A minibinder for a DUF4417 domain-containing protein

A tryptophan, with its broad two-ring side chain, ends the chain of the target, a DUF4417 domain-containing protein. It belongs to a site of helices and loops that mixes aromatic and charged residues, faced here by a 93-residue minibinder. All structures and binding effects are computed rather than measured, and may be mistaken.

Target sequence: MRKVFLERNYENINKCIFPGKGIYGIPEIKRETYQGCEWIGFNYVATKKSDREKTGVHFYIDDYQFIRLWNAPDRYIPVLKNYKYVMSPDFSIYADFPAALQIYNHYRKHWFGAYMQLNGIAVIPSICWGTPESFSWCFEGEPTQSVVSVSSVGTQMNRKSREFFLCGYREMLERLQPEQIIFFGKIPEGCQGNIIPVETFSRKFERENTNGW

Starting binder: GTQIEEILVRDNRLLLKLADDADDDDYIEHPLAEDEPVEDIDLTDHASEFQPEGDILDLKARRNGDHLEIRVLEEDDRGEKSIRTYRLPLTRR

Predicted starting complex, target first:
Amino acid sequence: MRKVFLERNYENINKCIFPGKGIYGIPEIKRETYQGCEWIGFNYVATKKSDREKTGVHFYIDDYQFIRLWNAPDRYIPVLKNYKYVMSPDFSIYADFPAALQIYNHYRKHWFGAYMQLNGIAVIPSICWGTPESFSWCFEGEPTQSVVSVSSVGTQMNRKSREFFLCGYREMLERLQPEQIIFFGKIPEGCQGNIIPVETFSRKFERENTNGW
Amino acid sequence: GTQIEEILVRDNRLLLKLADDADDDDYIEHPLAEDEPVEDIDLTDHASEFQPEGDILDLKARRNGDHLEIRVLEEDDRGEKSIRTYRLPLTRR
């Protein structure tokens, strides 16, 4: 009979422990300035061989397509360092999840964001919110008076969803006072601030090939 | 160009592995349309029919009968973007 050695996964704290903010110890992301770029999804960063230094990496894709960042962060730091900006990874805050899991996903976004900044990567804070109950924690660790990124994709299905989006957006403006807002997706009426609308390669692709697909 | 080493369908997702990828289990994953799902299948034997000439910036894939159609936004070494379509038989060899 062989003895099995069990190793504990320390949720990446064996790599680094960042000073946290608030009662949940959410790692802080430092503010960033933004000068514009094209945006590629993380799932294609390895295939783009040229002009990485002019390109930003976004995570407005399904969580399963980037969970490997959490599982093996050091694998991806070298390729991400070649890009002009990298968004903090937007692990989803699902309203029907227990609050502890939602906060854990916010923690993971901030741990990896801080880890990228430690490795010299220019990080754009991606701002996410759940229901209004999440406002007590979903902005912790975010910089004030910074560029931020938001996405309306998947939030404009009906009037209630649009109202929830606008509620969190306004809360973000009040708490973070962002200098610039990189906005992915259609901009709902009522969104204020210094908005910079952006188009991903996926959006360009859809516009250019609507016929035949 | 982009050299594709493996092509799989798993859980109605297209999985692509690049030949020069640093690690052995790292796939580019892309969902397929839900209204015409594709059964799990290994299409790697058809890789010669899917070798993008440029860098992959994005793709769409759908079933069309007994083929998988893959439409790719490619970028050449001059930064010029183009769209190409590839067709793979949904069969193993």

Each design makes substitutions in the baseline, the best binder so far, and is compared with it.

Problem. With Arg13His and Glu29Gln, is the binder predicted to hold the target more firmly?

Solution. No, about as firmly as before. Both positions, on neighbouring binder strands in the sequence, still lie against the target's Tyr64. His13 adds a hydrogen bond to it, while position 29 loses its backbone hydrogen bond to the target's Gln65. The baseline stays.

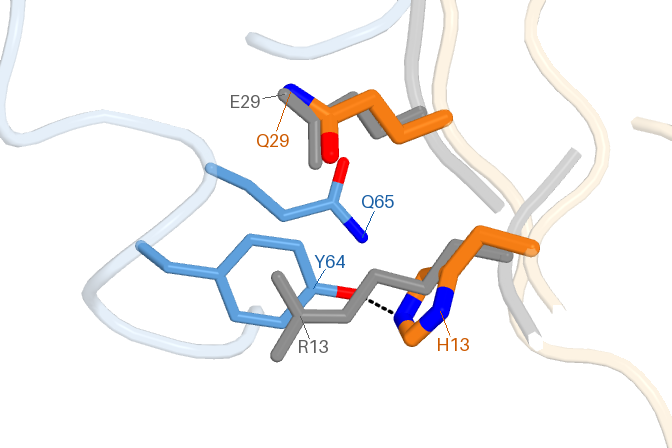
Arg13His and Glu29Gln near the target's Tyr64 and Gln65, with old side chains gray, new ones orange and target residues blue. The close-ups each come from a single predicted structure, whose polar contacts are dashed; the text counts only contacts that most of the models share.

Problem. How do Pro31Val and Glu69Lys affect the computed favourability of binding?

Solution. It is essentially unaffected. Val31 rests against the target's Tyr64, which proline only grazed. Lys69 keeps glutamate's contact with the target's Trp213 and adds a hydrogen bond to the backbone of neighbouring Gly212. These extra contacts bring no clear benefit, and neither substitution is kept.

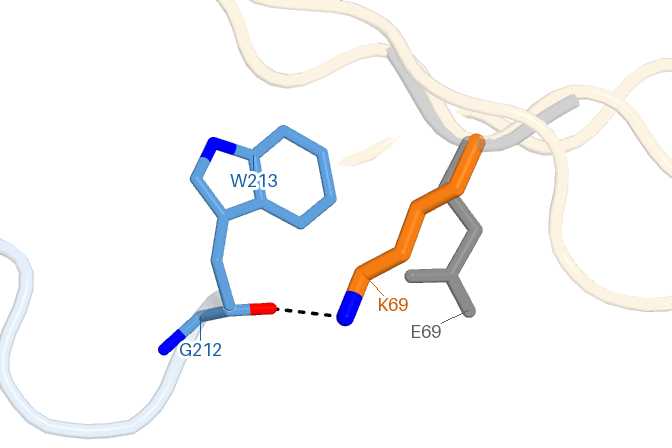
Glu69Lys beside the target's Gly212 and Trp213.

Problem. Does the Glu75Val design gain or lose predicted affinity?

Solution. It loses a great deal, and no reliable complex emerges. Glu75, on the binder's fifth strand, forms a salt bridge with the target's Lys48, despite the like charge of the target's Asp51 nearby. Valine is short and uncharged, so the missing bridge is a likely cause. Glu75 stays.

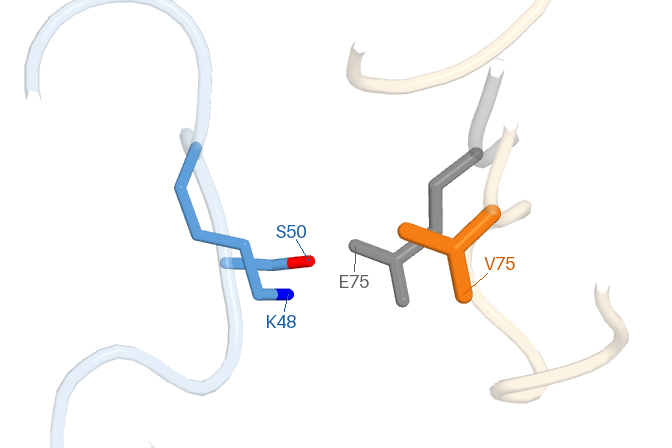
Glu75Val with the target's Lys48 and Ser50.

Problem. What happens to modelled binding with Leu57Lys and Glu69Asn?

Solution. It gets far weaker, with no dependable placement of the binder. Leu57, on the fourth strand, nestles against the target's Lys48 and Phe201, while Glu69 touches the target's Trp213. Putting a positive charge beside Lys48 is a plausible problem, though Asn69 may contribute. Both are dropped.

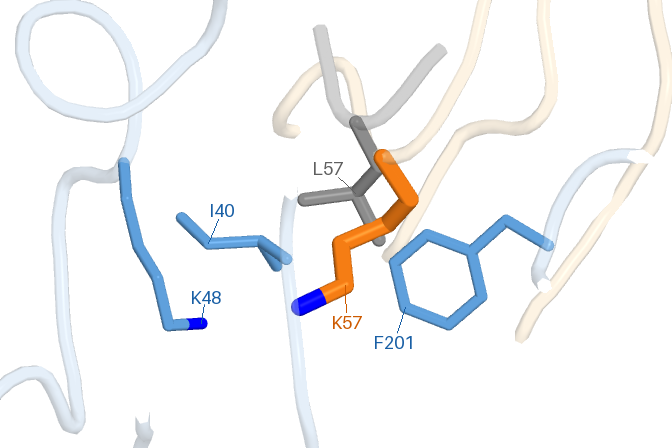
Leu57Lys among the target's Ile40, Lys48 and Phe201.

Problem. What is the expected effect of Ile56Ser on recognition of the target?

Solution. Recognition suffers badly, and the binder's position becomes uncertain. Ile56 lies against the target's Tyr44 and Thr47, and its backbone hydrogen-bonds to Thr47. Serine could still offer that backbone, which suggests that the hydrophobic side chain matters in itself. Ile56 stays.

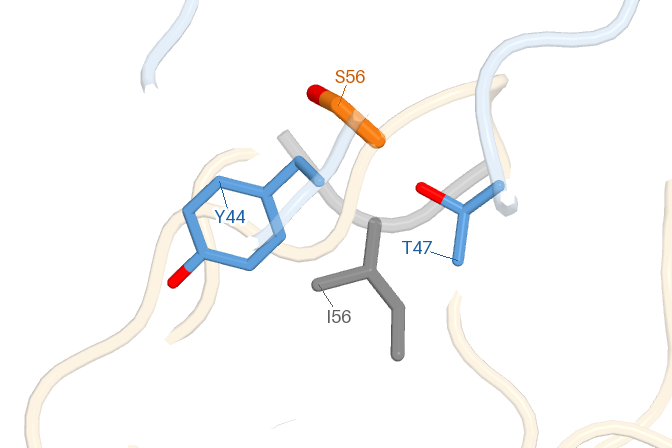
Ile56Ser beside the target's Tyr44 and Thr47.

Problem. What do Asp58Gln and Ala61Arg do to predicted affinity?

Solution. They lower it sharply, leaving no trustworthy model of the complex. Asp58 sits among the target's Tyr44, Ser202 and Phe205 and hydrogen-bonds to Ser202, whereas Ala61 merely brushes the target's Trp213. Glutamine may fit that niche poorly, or arginine may be too bulky for position 61. The pair is discarded.

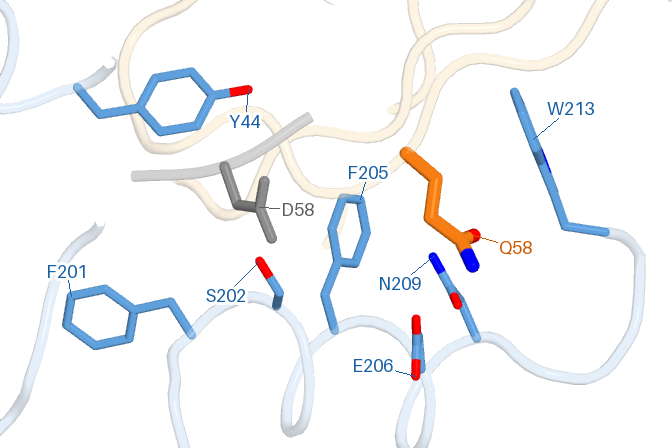
Asp58Gln laid onto the earlier design's pose, with the target's Tyr44, Phe201, Ser202, Phe205 and Trp213 among the residues drawn.

Problem. Would Glu29Gln alone give a firmer predicted hold?

Solution. No, much the same. Gln29 keeps both the contact with the target's Tyr64 and the backbone hydrogen bond to its Gln65, so a negative charge appears unnecessary here. Elsewhere, the binder's Asp20 loses its salt bridge to the target's Lys49 without evident cost. The baseline is unchanged.

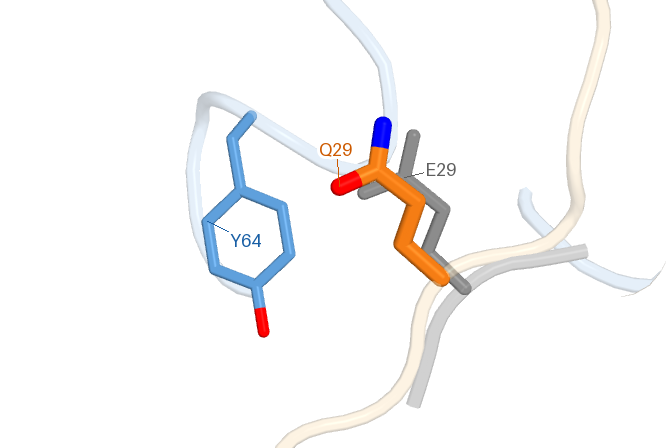
Glu29Gln against the target's Tyr64.

Problem. How does the computed favourability of binding respond to Ile28Leu and His30Phe?

Solution. It goes up. On the binder's third strand, Phe30 settles against the target's Asn43 and Tyr44, where histidine hardly reached Tyr44. Leu28 makes only glancing contacts, giving up isoleucine's packing on the target's Tyr44 and Thr47. The binder's Glu29 gains a backbone hydrogen bond to the target's Asn43, while salt bridges from the binder's Asp26 and Lys81 disappear. Better aromatic packing may explain the gain, but neither substitution is tested alone. Both enter the baseline.

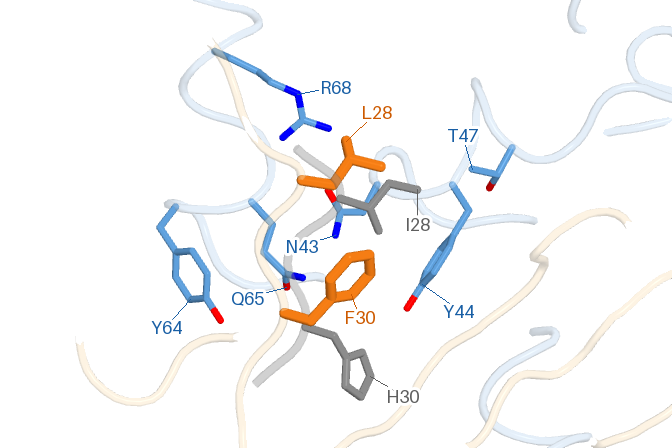
Ile28Leu and His30Phe with the target's Asn43, Tyr44, Thr47, Tyr64, Gln65 and Arg68.

Problem. Is affinity predicted to be gained or lost with Ile56Pro?

Solution. Much of it is lost. Proline still touches the target's Thr47 and keeps some hydrogen bonding to it, but it has no amide hydrogen, and the backbone-to-backbone bond disappears. So do the contact with the target's Tyr44 and the backbone bonds from the binder's Glu29. As with serine, lost hydrophobic cover on Tyr44 is a likely factor. Ile56 is retained.

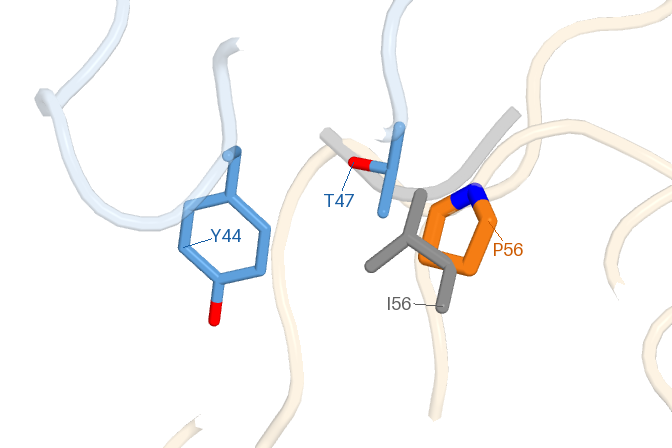
Ile56Pro next to the target's Tyr44 and Thr47.

Problem. What becomes of modelled binding if the design carries Arg13Tyr and Glu29Leu?

Solution. It weakens greatly, and no convincing arrangement is found. Arg13 and Glu29 both touch the target's Tyr64, a patch that accepted the polar pair of histidine and glutamine. It may suit more hydrophobic residues less well, though the two effects cannot be separated. Neither is adopted.

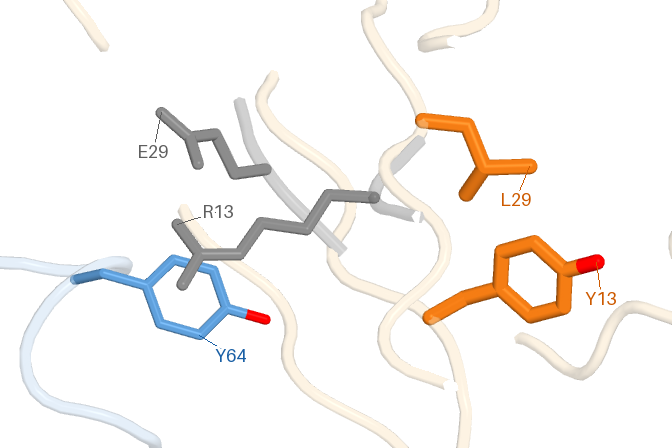
Arg13Tyr and Glu29Leu laid onto the earlier design's pose, beside the target's Tyr64.

Problem. How is Lys81Arg expected to affect recognition?

Solution. Recognition improves. On the sixth strand, arginine keeps lysine's contact with the target's Phe201 and restores a salt bridge to its Glu38. The longer reach and broad charged tip probably help, despite the target's positive Lys204 nearby. The binder's Asp26 also regains its bridge to the target's Arg68, and binder Asp55 gains a hydrogen bond to target Ser50, while binder Asp58 loses one to target Ser202. Arg81 joins the baseline.

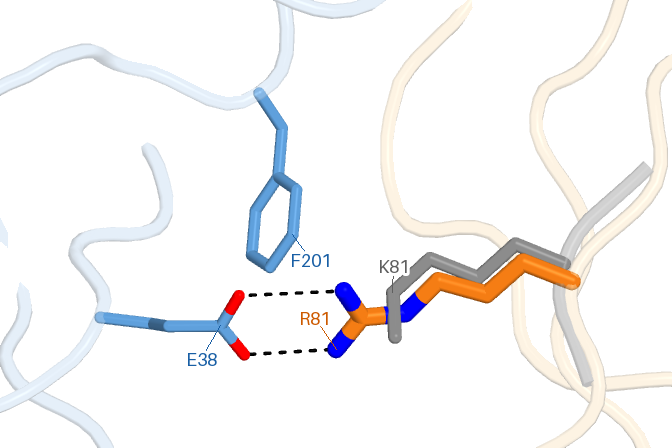
Lys81Arg with the target's Glu38 and Phe201.

Problem. What do Leu16Ile and Arg71Lys do to computed affinity?

Solution. They leave it about unchanged. Position 16 has no lasting contact with the target in either form. Lys71, like arginine, lies against the target's Phe205 and Trp213 and hydrogen-bonds to its Asn209, so either long, basic side chain seems to serve. The binder's Ile83 picks up a contact with the target's Glu208. The baseline stands.

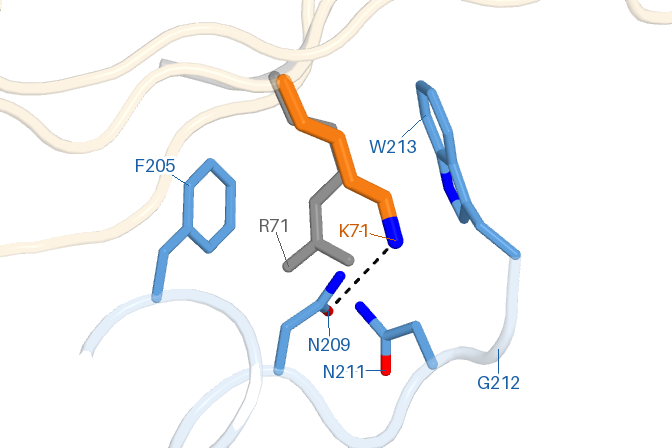
Arg71Lys among the target's Phe205, Asn209, Asn211, Gly212 and Trp213.

Problem. Would the binder be predicted to grip more firmly with Glu29Arg?

Solution. No, less firmly. Arg29 retains the backbone hydrogen bonds to the target's Asn43 and Gln65 and the packing on its Tyr64, so the contacts do not explain the decline. Since neutral glutamine is tolerated, added positive charge or length may be unwelcome. Glu29 stays.

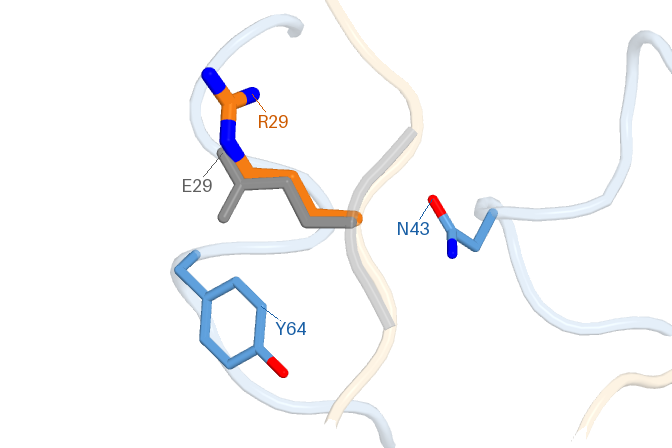
Glu29Arg near the target's Asn43 and Tyr64.

Problem. How do Asp58Glu and Leu73Lys alter the predicted favourability of binding?

Solution. It falls steeply. Glu58 bonds to the backbone of the target's Phe201, but gives up aspartate's hydrogen bond to the target's Tyr44 and its contacts with Ser202 and Phe205. Lys73, on the fifth strand, touches the target's Phe201 but no longer its Phe205, and the binder's Leu57 slips off Phe201. Poorer cover of these rings is a likely cause, with either substitution possibly responsible. Both are dropped.

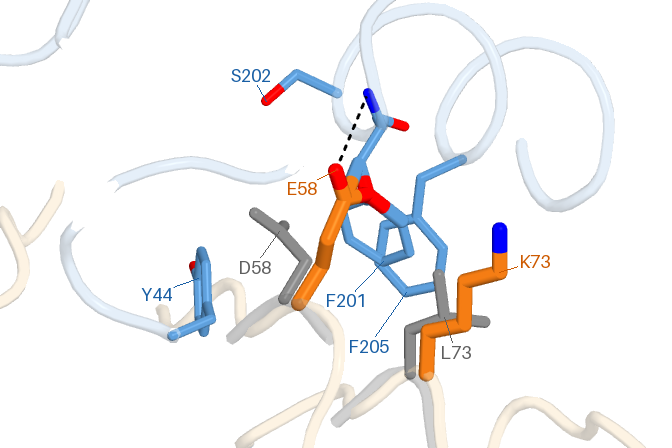
Asp58Glu and Leu73Lys with the target's Tyr44, Phe201, Ser202 and Phe205.

Problem. Does a design with Gly1Tyr and Ala61Leu gain or lose modelled affinity?

Solution. It loses heavily. Before and after, position 1 only skims the target's Lys49 and position 61 its Trp213. Hydrogen bonding to the target's Ser202 shifts from the binder's Lys60 to Asp58, which hardly accounts for so large a loss. Both designs that enlarge Ala61 fare badly, though each has a second substitution. The baseline holds.

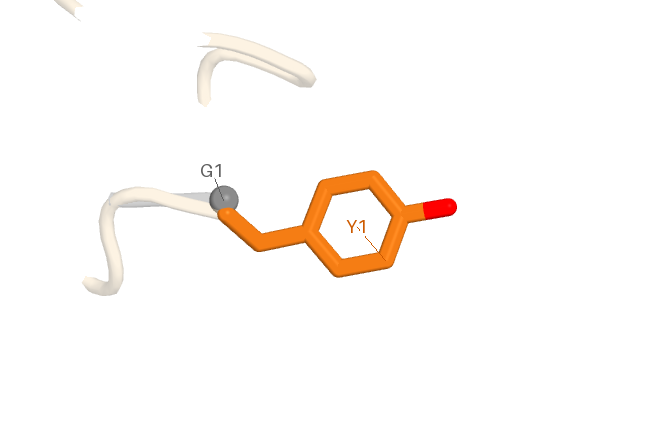
Gly1Tyr, with no target residue close enough to be drawn.

Problem. What happens to predicted binding with Asp58His and Arg71Lys?

Solution. It improves. His58 preserves aspartate's hydrogen bond to the target's Tyr44 and its contacts with Tyr44, Phe201, Ser202 and Phe205. Lys71 keeps arginine's contacts and adds a bond to the backbone of the target's Asn211. Elsewhere, the binder's Lys60 gains a bond to the backbone of target Trp213, while contacts with target Asn43 fade. Arg71Lys made little difference alongside Leu16Ile, which hints that the histidine ring suits these aromatic surroundings, although His58 is never tested alone. Both are kept.

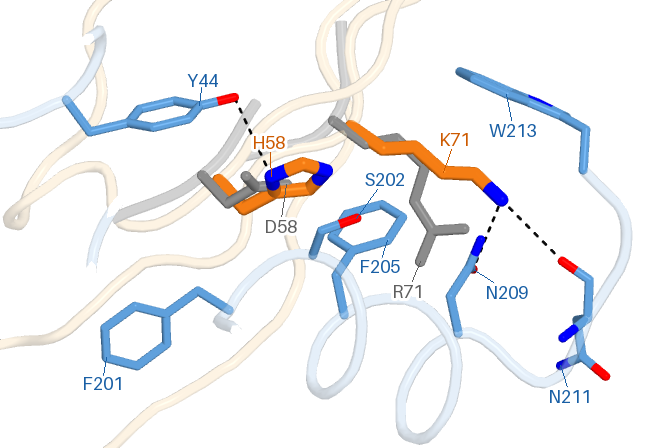
Asp58His and Arg71Lys with the target's Tyr44, Phe201, Ser202, Phe205, Asn209, Asn211 and Trp213.

The best design overall carries Ile28Leu, His30Phe, Asp58His, Arg71Lys and Lys81Arg. It is predicted to bind far better than the starting binder, with a confidently modelled interface.

Final binder: GTQIEEILVRDNRLLLKLADDADDDDYLEFPLAEDEPVEDIDLTDHASEFQPEGDILHLKARRNGDHLEIKVLEEDDRGERSIRTYRLPLTRR

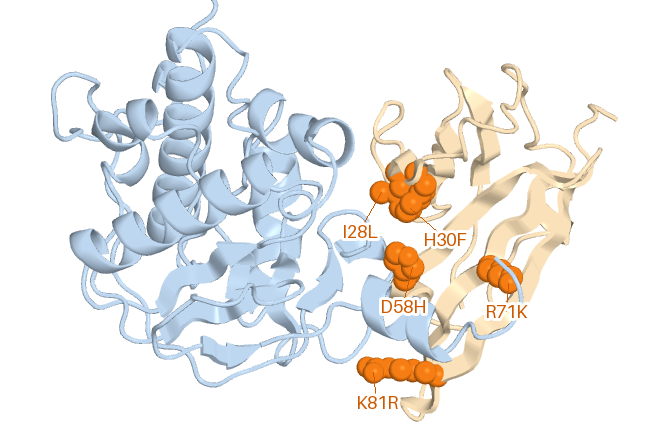
The whole final complex, with the target pale blue, the binder pale orange and side chains that differ from the start as orange spheres.

The predictions favor a binder that covers the target's Tyr44, Phe201, Phe205 and Trp213, with its fourth strand at the centre. Position 56 suits isoleucine, with hydrophobic bulk and a backbone free to pair with the target's Thr47. The best design also has leucines at 57 and 73 against the target's Phe201, Phe30 on its Tyr44, His58 among the rings and a long, basic residue at 71. Around these, the predictions favor Glu75 opposite the target's Lys48, Arg81 opposite its Glu38, and glutamate or glutamine at 29.

They disfavor serine or proline at 56, valine at 75 and arginine at 29. On less certain evidence from paired substitutions, they also argue against lysine at 57 or 73, glutamine or glutamate at 58, bulk at 61, and Tyr13 combined with Leu29.